A nanobody against a ComF family protein from Leptotrichiaceae

The binder covers a patch of this Leptotrichiaceae ComF family protein where a β-strand lies beside helices. The surface mixes aromatic and aliphatic side chains with serines and charged residues. None of these binders has been made or tested, and both their structures and their binding effects are predictions.

Target sequence: MGIFSFLFDKHEYEIGKTKYEQVKKLAHFYSIENVHFSMYYNDYFRDMIYELKYKRKKYVATAIYSIIRSQVEFVVESQKIEYIICVPTSKERIRDRGFDQVELIFEKFNYPFLKIKKIKNTKKMSKLSKSYQKNLNILHSFDVKNLNLSNKTVLIVDDIITTGATVNEIKKCLEKEYKGIKVLFYSIAISRKFIKSLIAKNL

Starting nanobody sequence: QLQLVESGGGLVQAGGSLRLSCTASGSTSAMGWFRQGPGKEREFVAYINVGDGSTYYADSVKGRFTISRDNAKNTLYLQMNSLKSEDTAVYYCAALERILISILVWGKGTRVTVSS

Structure prediction before any mutation:
Amino acid sequence: MGIFSFLFDKHEYEIGKTKYEQVKKLAHFYSIENVHFSMYYNDYFRDMIYELKYKRKKYVATAIYSIIRSQVEFVVESQKIEYIICVPTSKERIRDRGFDQVELIFEKFNYPFLKIKKIKNTKKMSKLSKSYQKNLNILHSFDVKNLNLSNKTVLIVDDIITTGATVNEIKKCLEKEYKGIKVLFYSIAISRKFIKSLIAKNL
Amino acid sequence: QLQLVESGGGLVQAGGSLRLSCTASGSTSAMGWFRQGPGKEREFVAYINVGDGSTYYADSVKGRFTISRDNAKNTLYLQMNSLKSEDTAVYYCAALERILISILVWGKGTRVTVSS
């Protein structure tokens, strides 16, 4: 029973236990180049993260932490990660939710943690051409100044990577600002489309 | 497919020592040990980077356990000294296969029981 029975009432417990067990079963550790992840995007994780993001069930963050704990510990220790940087949630979404879900999950780890600020409003960017949007996002998207990260190894973490646009922009901002920085990614879930694009670039 | 075979588990009295071994069937980029005690989640114990030989340990085992690797035999070792009842667990070897998309592969585990 453990932590799961603590989080749910009896009926919700049986349904929630099934989703938790399915997400736990799908969670592995995958690595390609500088990208690390626990699972491909799937309906069980989508439903679980939806409870956290939109129904504000913060205890779901503890359940997610228990699923990914050993995988995150493995990447941090094996890659000699010095700092974890969470992909920031917009100020508007923090105001609406009352928290940043990525921070809530990853703050449970006892590792050095840095914050960066989103400085570009990407609202309505989906109406522009995807190529033009990506070029605009590459420029001036995140404030990474005054972190003293030259020659450091950092891990950018997110709950879900879909296109990789956000994490790649953060990486470019860090690399522009800090000489010799090594930037790796970890995501709990990742789209198969993004992984296929990484495979294609290596062929 | 990468295969991992552990050995060296057994029953030992508190304060005693054991040496675990894990042989990999193919090339790896990182290898390590995890353990799962009764009623507990699997937890990190130690790992070694195959390329540069650097090692890392969980706080609970620092100073008592030593991880090492014999490159010629493709074998990972865990020397466990000053064993405590809390070290009772199934010990799993884990490795990243050296391929484009690596998955962390697990062995079947070897049981260590520490008696008082």

Numbering runs sequentially along each chain and follows no antibody scheme. Each mutant is built from and compared with the parent, meaning the best design so far. The first parent is the starting nanobody, which cannot be placed on the target with confidence.

With Y47H present, the binder's hold on the target is predicted to loosen. The change puts a smaller, more polar ring on the strand leading into CDR2. Neither parent nor mutant has a dependable binding mode, so contacts cannot explain the loss, and Tyr47 stays.

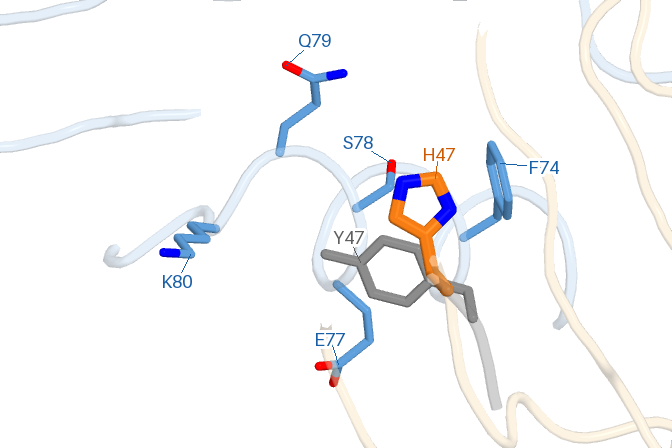
Y47H near target Phe74, Glu77, Ser78 and Lys80, with the old side chain in gray, the new one in orange and target residues in blue. The close-ups each come from a single predicted structure, whose polar contacts are dashed; the text goes by what most predictions agree on, which may be fewer bonds.

For the L100K/I103F mutant, computed binding shows a loss relative to the parent. In CDR3, a leucine becomes a charged lysine and an isoleucine becomes a bulkier aromatic. The complex remains uncertain, and the effects of the two changes cannot be separated. Neither is kept.

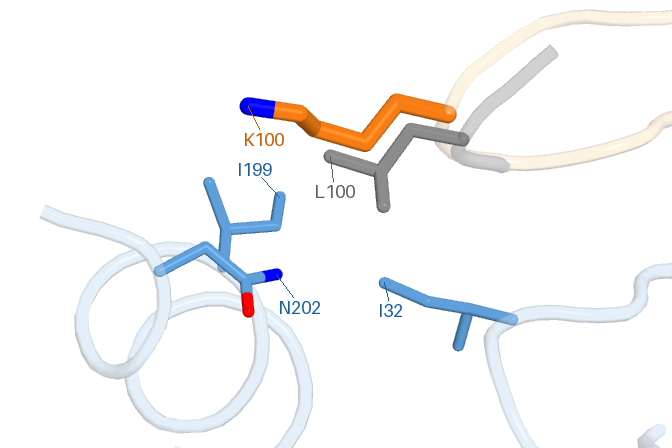
L100K with target Ile32, Ile199 and Asn202.

The predicted verdict on I101F is detrimental. This CDR3 position stays hydrophobic but trades a branched side chain for a flat ring. There is no trustworthy interface from which to read a cause, and the parent keeps Ile101.

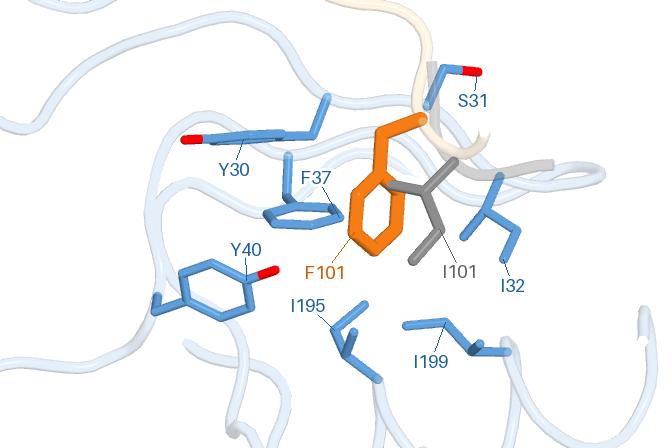
I101F among target residues including Tyr30, Ile32, Tyr40 and Ile199.

In a word, the prediction for L104F is worse. Phenylalanine adds bulk near the end of CDR3, but with the binder's placement still unresolved, no particular contact can be blamed. The change is dropped.

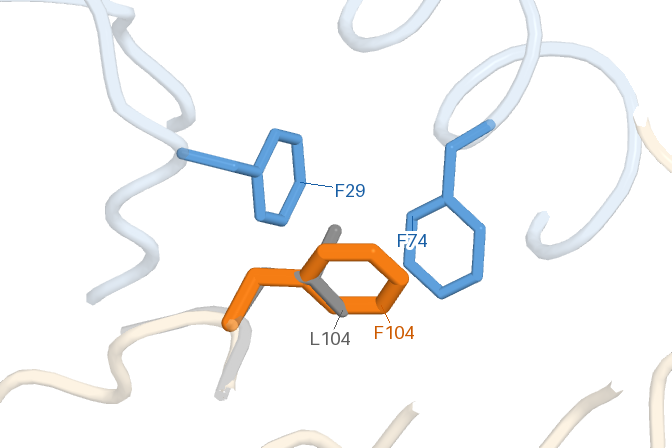
L104F with target Phe29 and Phe74.

With L104D in place, the modelled hold on the target weakens. Aspartate resembles leucine in shape but carries a negative charge. Again there are no reliable contacts to interpret, although leucine is now preferred over both a larger and a charged replacement. The starting nanobody remains the parent.

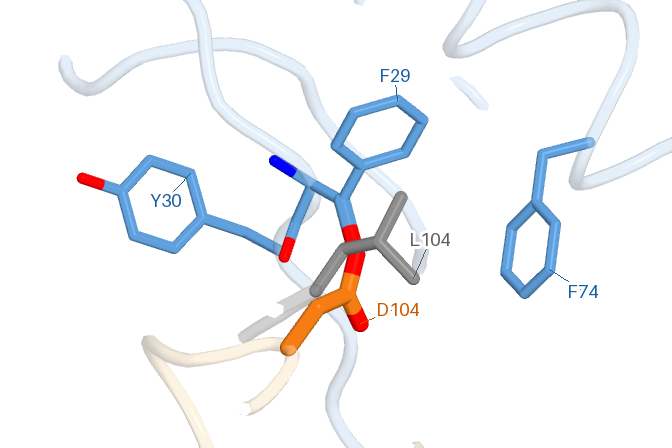
L104D with target Phe29, Tyr30 and Phe74.

For Y56T, computed binding shows a large gain over the parent. The binder now settles into a well-defined position, with Thr56, on the strand following the CDR2 loop, hydrogen bonding to the backbone of target Glu77. Threonine holds its hydroxyl much nearer the main chain than tyrosine does, which may permit a close approach while supplying a polar partner.

Y56T is carried forward. In this new parent, the binder's CDR3 runs along the target strand containing Phe29 and Tyr30, while binder Tyr47 rests against the helix bearing target Phe74 and Ser78.

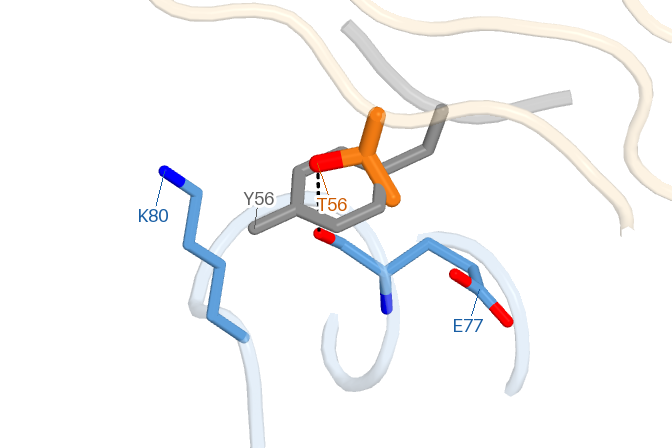
Y56T with target Glu77 and Lys80.

On this parent, the predicted verdict on L104F is strongly detrimental. Binder Leu104 makes a main-chain hydrogen bond with the backbone of target Phe29, and its side chain lies against target Phe29 and Phe74, bridging strand and helix. With phenylalanine, the binding mode becomes uncertain again. A rigid ring probably fits poorly against these aromatics, and Leu104 stays.

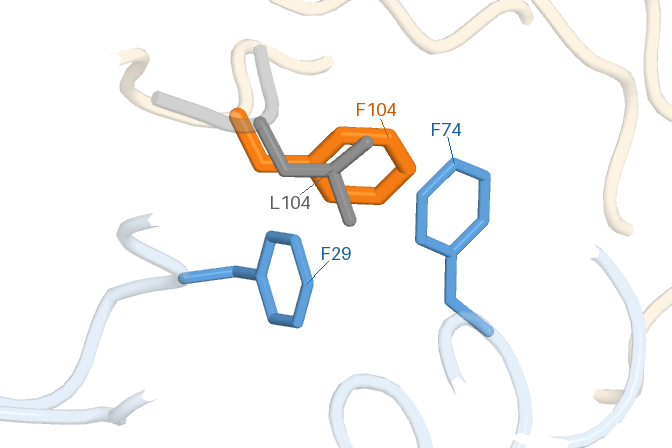
L104F beside the rings of target Phe29 and Phe74.

Put briefly, I101Y is predicted to be far worse. Binder Ile101 nestles against target Tyr30, Ile32 and Ile199, whereas the tyrosine mutant cannot be placed reliably. Together with the earlier phenylalanine result, this suggests that the hydrophobic site suits a compact side chain better than an aromatic one. The parent is unchanged.

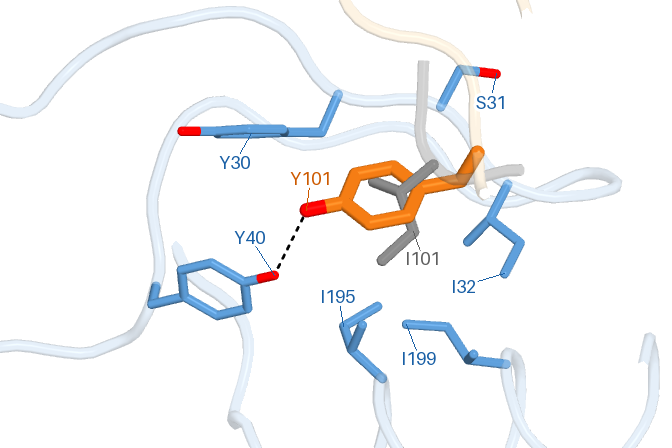
I101Y among target residues including Tyr30, Ile32, Ile195 and Ile199.

When T56I is present, the binder's grip is expected to loosen. Isoleucine keeps threonine's branching but has no hydroxyl, so the hydrogen bond to the backbone of target Glu77 gives way to packing against target Lys80. The backbone of binder Phe44 also loses its hydrogen bond to target Glu73. Threonine is retained, and its advantage seems to involve its hydroxyl as well as its small size.

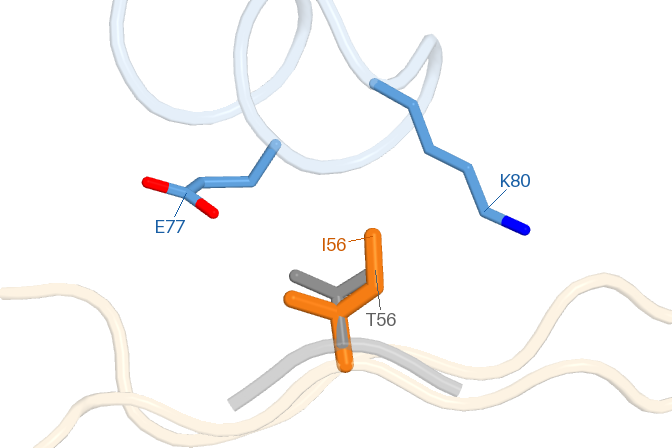
T56I with target Glu77 and Lys80.

For L100N, modelled binding comes out below that of the parent. Binder Leu100 lies against target Ile32, Ile199 and Asn202, while asparagine only grazes the isoleucines. A polar amide is probably a poor substitute for leucine on this largely nonpolar surface, and Leu100 stays.

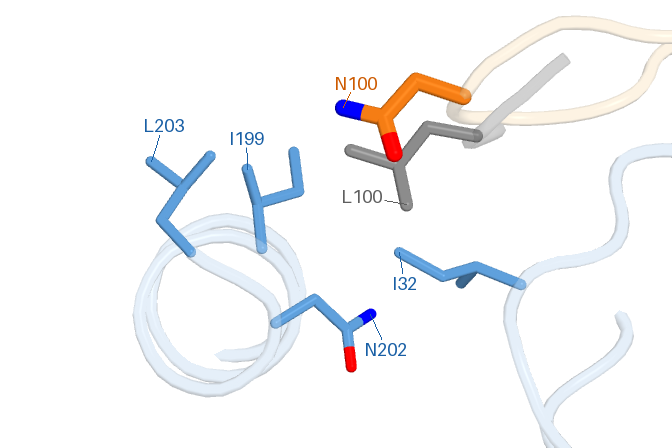
L100N with target Ile32, Ile199, Asn202 and Leu203.

The computed verdict on I103W is strongly detrimental. Binder Ile103 sits against His28 and Tyr30 of the target, and tryptophan keeps only the contact with Tyr30. That difference alone hardly explains so large a drop, though the bulky indole may be hard to accommodate where the two backbones run close together. The change is discarded.

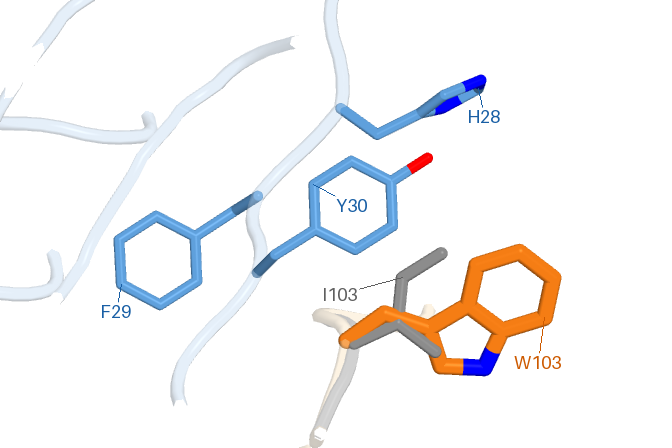
I103W with target His28, Phe29 and Tyr30.

Summed up in a word, the forecast for I103A is worse. Alanine also touches target Tyr30 without reaching target His28, but it costs less than tryptophan. The position appears to favor a medium-sized hydrophobic residue and to tolerate too little bulk better than too much. Ile103 stays.

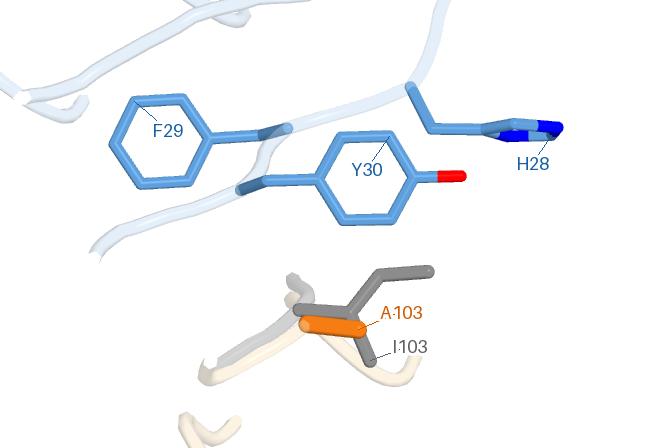
I103A with target His28, Phe29 and Tyr30.

With Y47D/I101L, the predicted hold on the target loosens sharply. In the parent, Tyr47 covers target Phe74 and Ser78, and Ile101 meets target Tyr30, Ile32 and Ile199. The mutant has no well-defined binding mode. Aspartate may be unwelcome beside target Phe74 and the acidic Glu77, or leucine's different branching may disturb the fit of CDR3. Neither change is examined alone, and both are dropped.

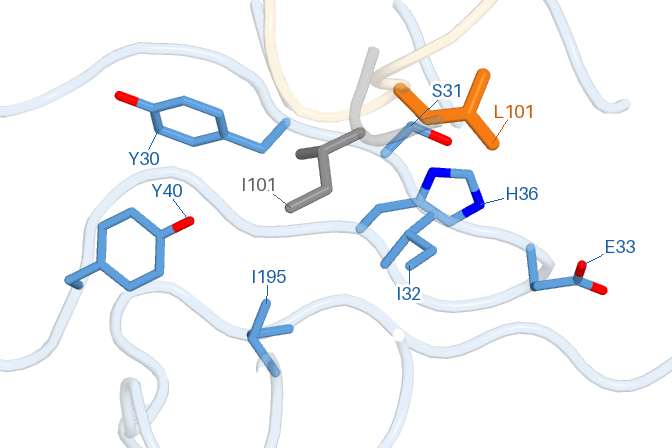
I101L, with the mutant laid onto the parent's pose, among target residues including Tyr30, Ile32, Tyr40 and Ile195.

For L100I/L104F, computed binding shows a large loss against the parent. The interface becomes too uncertain to say what replaces the packing of binder Leu100 around target Ile199, or of binder Leu104 against target Phe29 and Phe74. L104F alone has a similar effect on this parent and could account for the result, so little can be inferred about L100I. Both leucines remain.

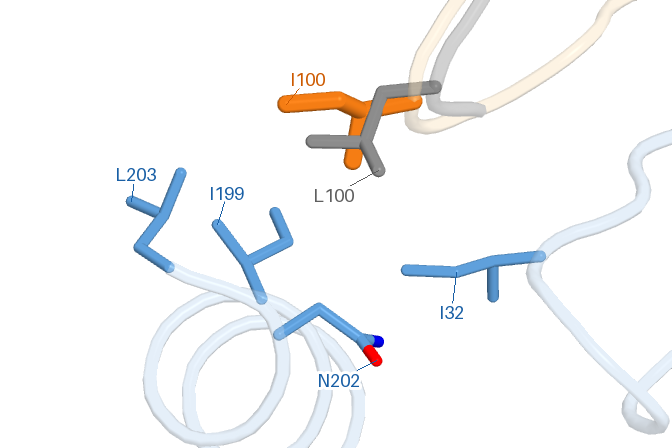
L100I with target Ile32, Ile199, Asn202 and Leu203.

The predicted verdict on Y47L/E97D is strongly beneficial. Binder Leu47 lies against target Phe74 and Ser78, as the tyrosine does in the parent, while position 97 in CDR3 makes no lasting target contact with either acid. The contact differences appear elsewhere. Binder Glu41 gains a hydrogen bond to target Ser66, binder Asn49 gains one to the backbone of target Ser78, and binder Asp52 forms a salt bridge with target Lys80. Binder Ile103 loses touch with target His28, so that contact seems dispensable.

The smaller, nonpolar leucine may let CDR2 settle closer to the end of the target helix. An indirect effect of Asp97 is also possible, so the credit belongs to the pair, and both changes join the parent.

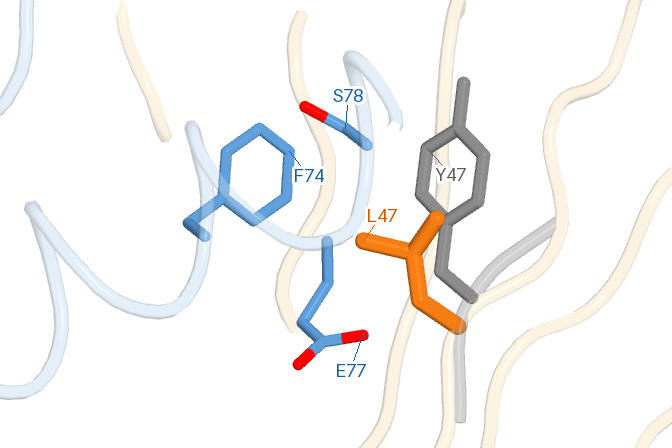
Y47L with target Phe74, Glu77 and Ser78.

In a word, I99G is predicted to be better. Neither isoleucine nor glycine at this CDR3 position touches the target consistently, so the effect is presumably indirect. Binder Glu43 gains a salt bridge with target Arg69, while binder Leu100 gives up its contact with target Ile32. Glycine allows backbone angles that isoleucine cannot adopt, which may ease the turn of the loop and let the binder shift. Gly99 is carried forward.

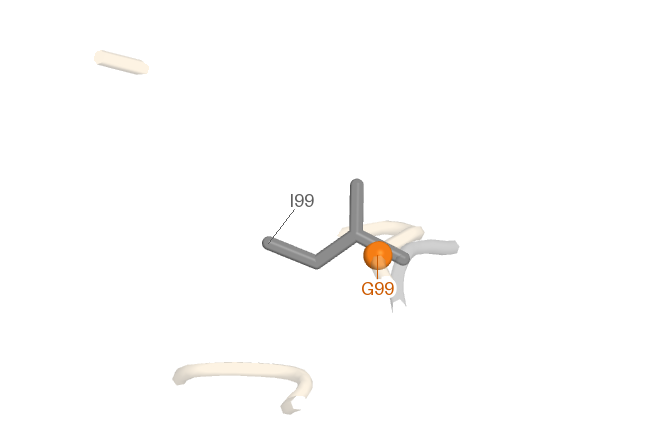
I99G, with no target residue near enough to be drawn.

With L104F added to this parent, the expected hold on the target weakens greatly. Here the mutant keeps a defined position, and Phe104 retains both the backbone hydrogen bond with target Phe29 and the packing against target Phe29 and Phe74. The local contacts therefore do not explain the loss. Farther away, the salt bridge from binder Glu43 to target Arg69 disappears, suggesting that the ring fits only at a cost to the rest of the interface. Leu104 stays.

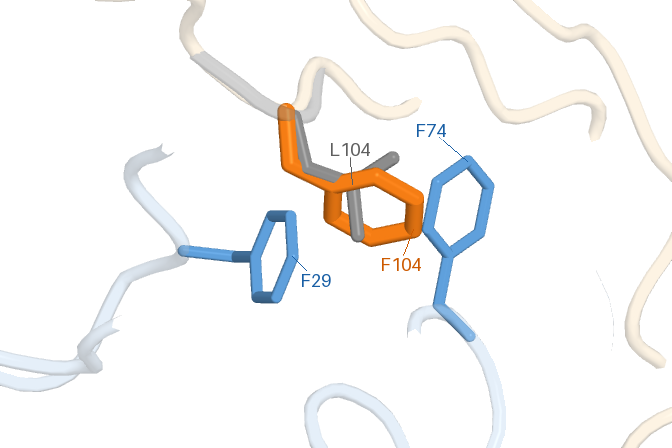
L104F alongside target Phe29 and Phe74.

The best design overall is Y47L/Y56T/E97D/I99G. It is predicted to bind far better than the starting nanobody, and its interface is modelled with confidence.

Final sequence: QLQLVESGGGLVQAGGSLRLSCTASGSTSAMGWFRQGPGKEREFVALINVGDGSTTYADSVKGRFTISRDNAKNTLYLQMNSLKSEDTAVYYCAALDRGLISILVWGKGTRVTVSS

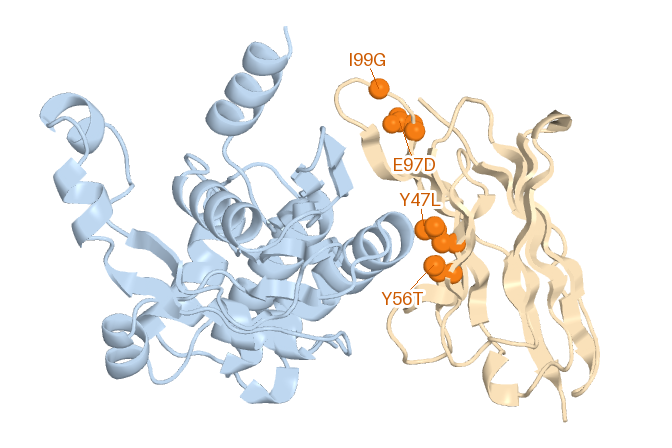
The whole final complex, with the target in pale blue, the binder in pale orange and the side chains that differ from the start as orange spheres.

Against this target, the predictions favor a CDR3 that pairs with the target strand and presents medium-sized aliphatic side chains. Binder Ser102 and Leu104 make backbone hydrogen bonds with target Ser31 and Phe29, respectively. Around them, binder Leu100 meets target Ile199, binder Ile101 meets target Tyr30 and Ile32, and binder Ile103 also leans on target Tyr30. Target Phe74 is the hydrophobic hub, contacted by binder Phe34, Leu47, Leu96 and Leu104, with the latter two also covering target Phe29.

Along the target helix, the predictions favor short polar side chains and complementary charges. Binder Thr56 hydrogen bonds to target Glu77, binder Asn49 to the backbone of target Ser78, and binder Ser54 to target Lys80. The binder's Glu43 and Asp52 pair with the target's Arg69 and Lys80. Binder Phe44 lies against target Glu73 and Glu77 and bonds to the former through its own backbone, while binder Phe34 and Trp106 cover target Ser70. Most of these residues are never varied, so their roles rest on the modelled structure alone.

The favored changes are threonine at binder position 56, leucine at 47 together with aspartate at 97, and glycine at 99. The predictions argue against aromatic rings at 101, 103 and 104, aspartate at 104, asparagine at 100, alanine at 103, histidine at 47, and tyrosine or isoleucine at 56. Lysine at 100 and aspartate at 47 also look unpromising, although each appears only alongside another change.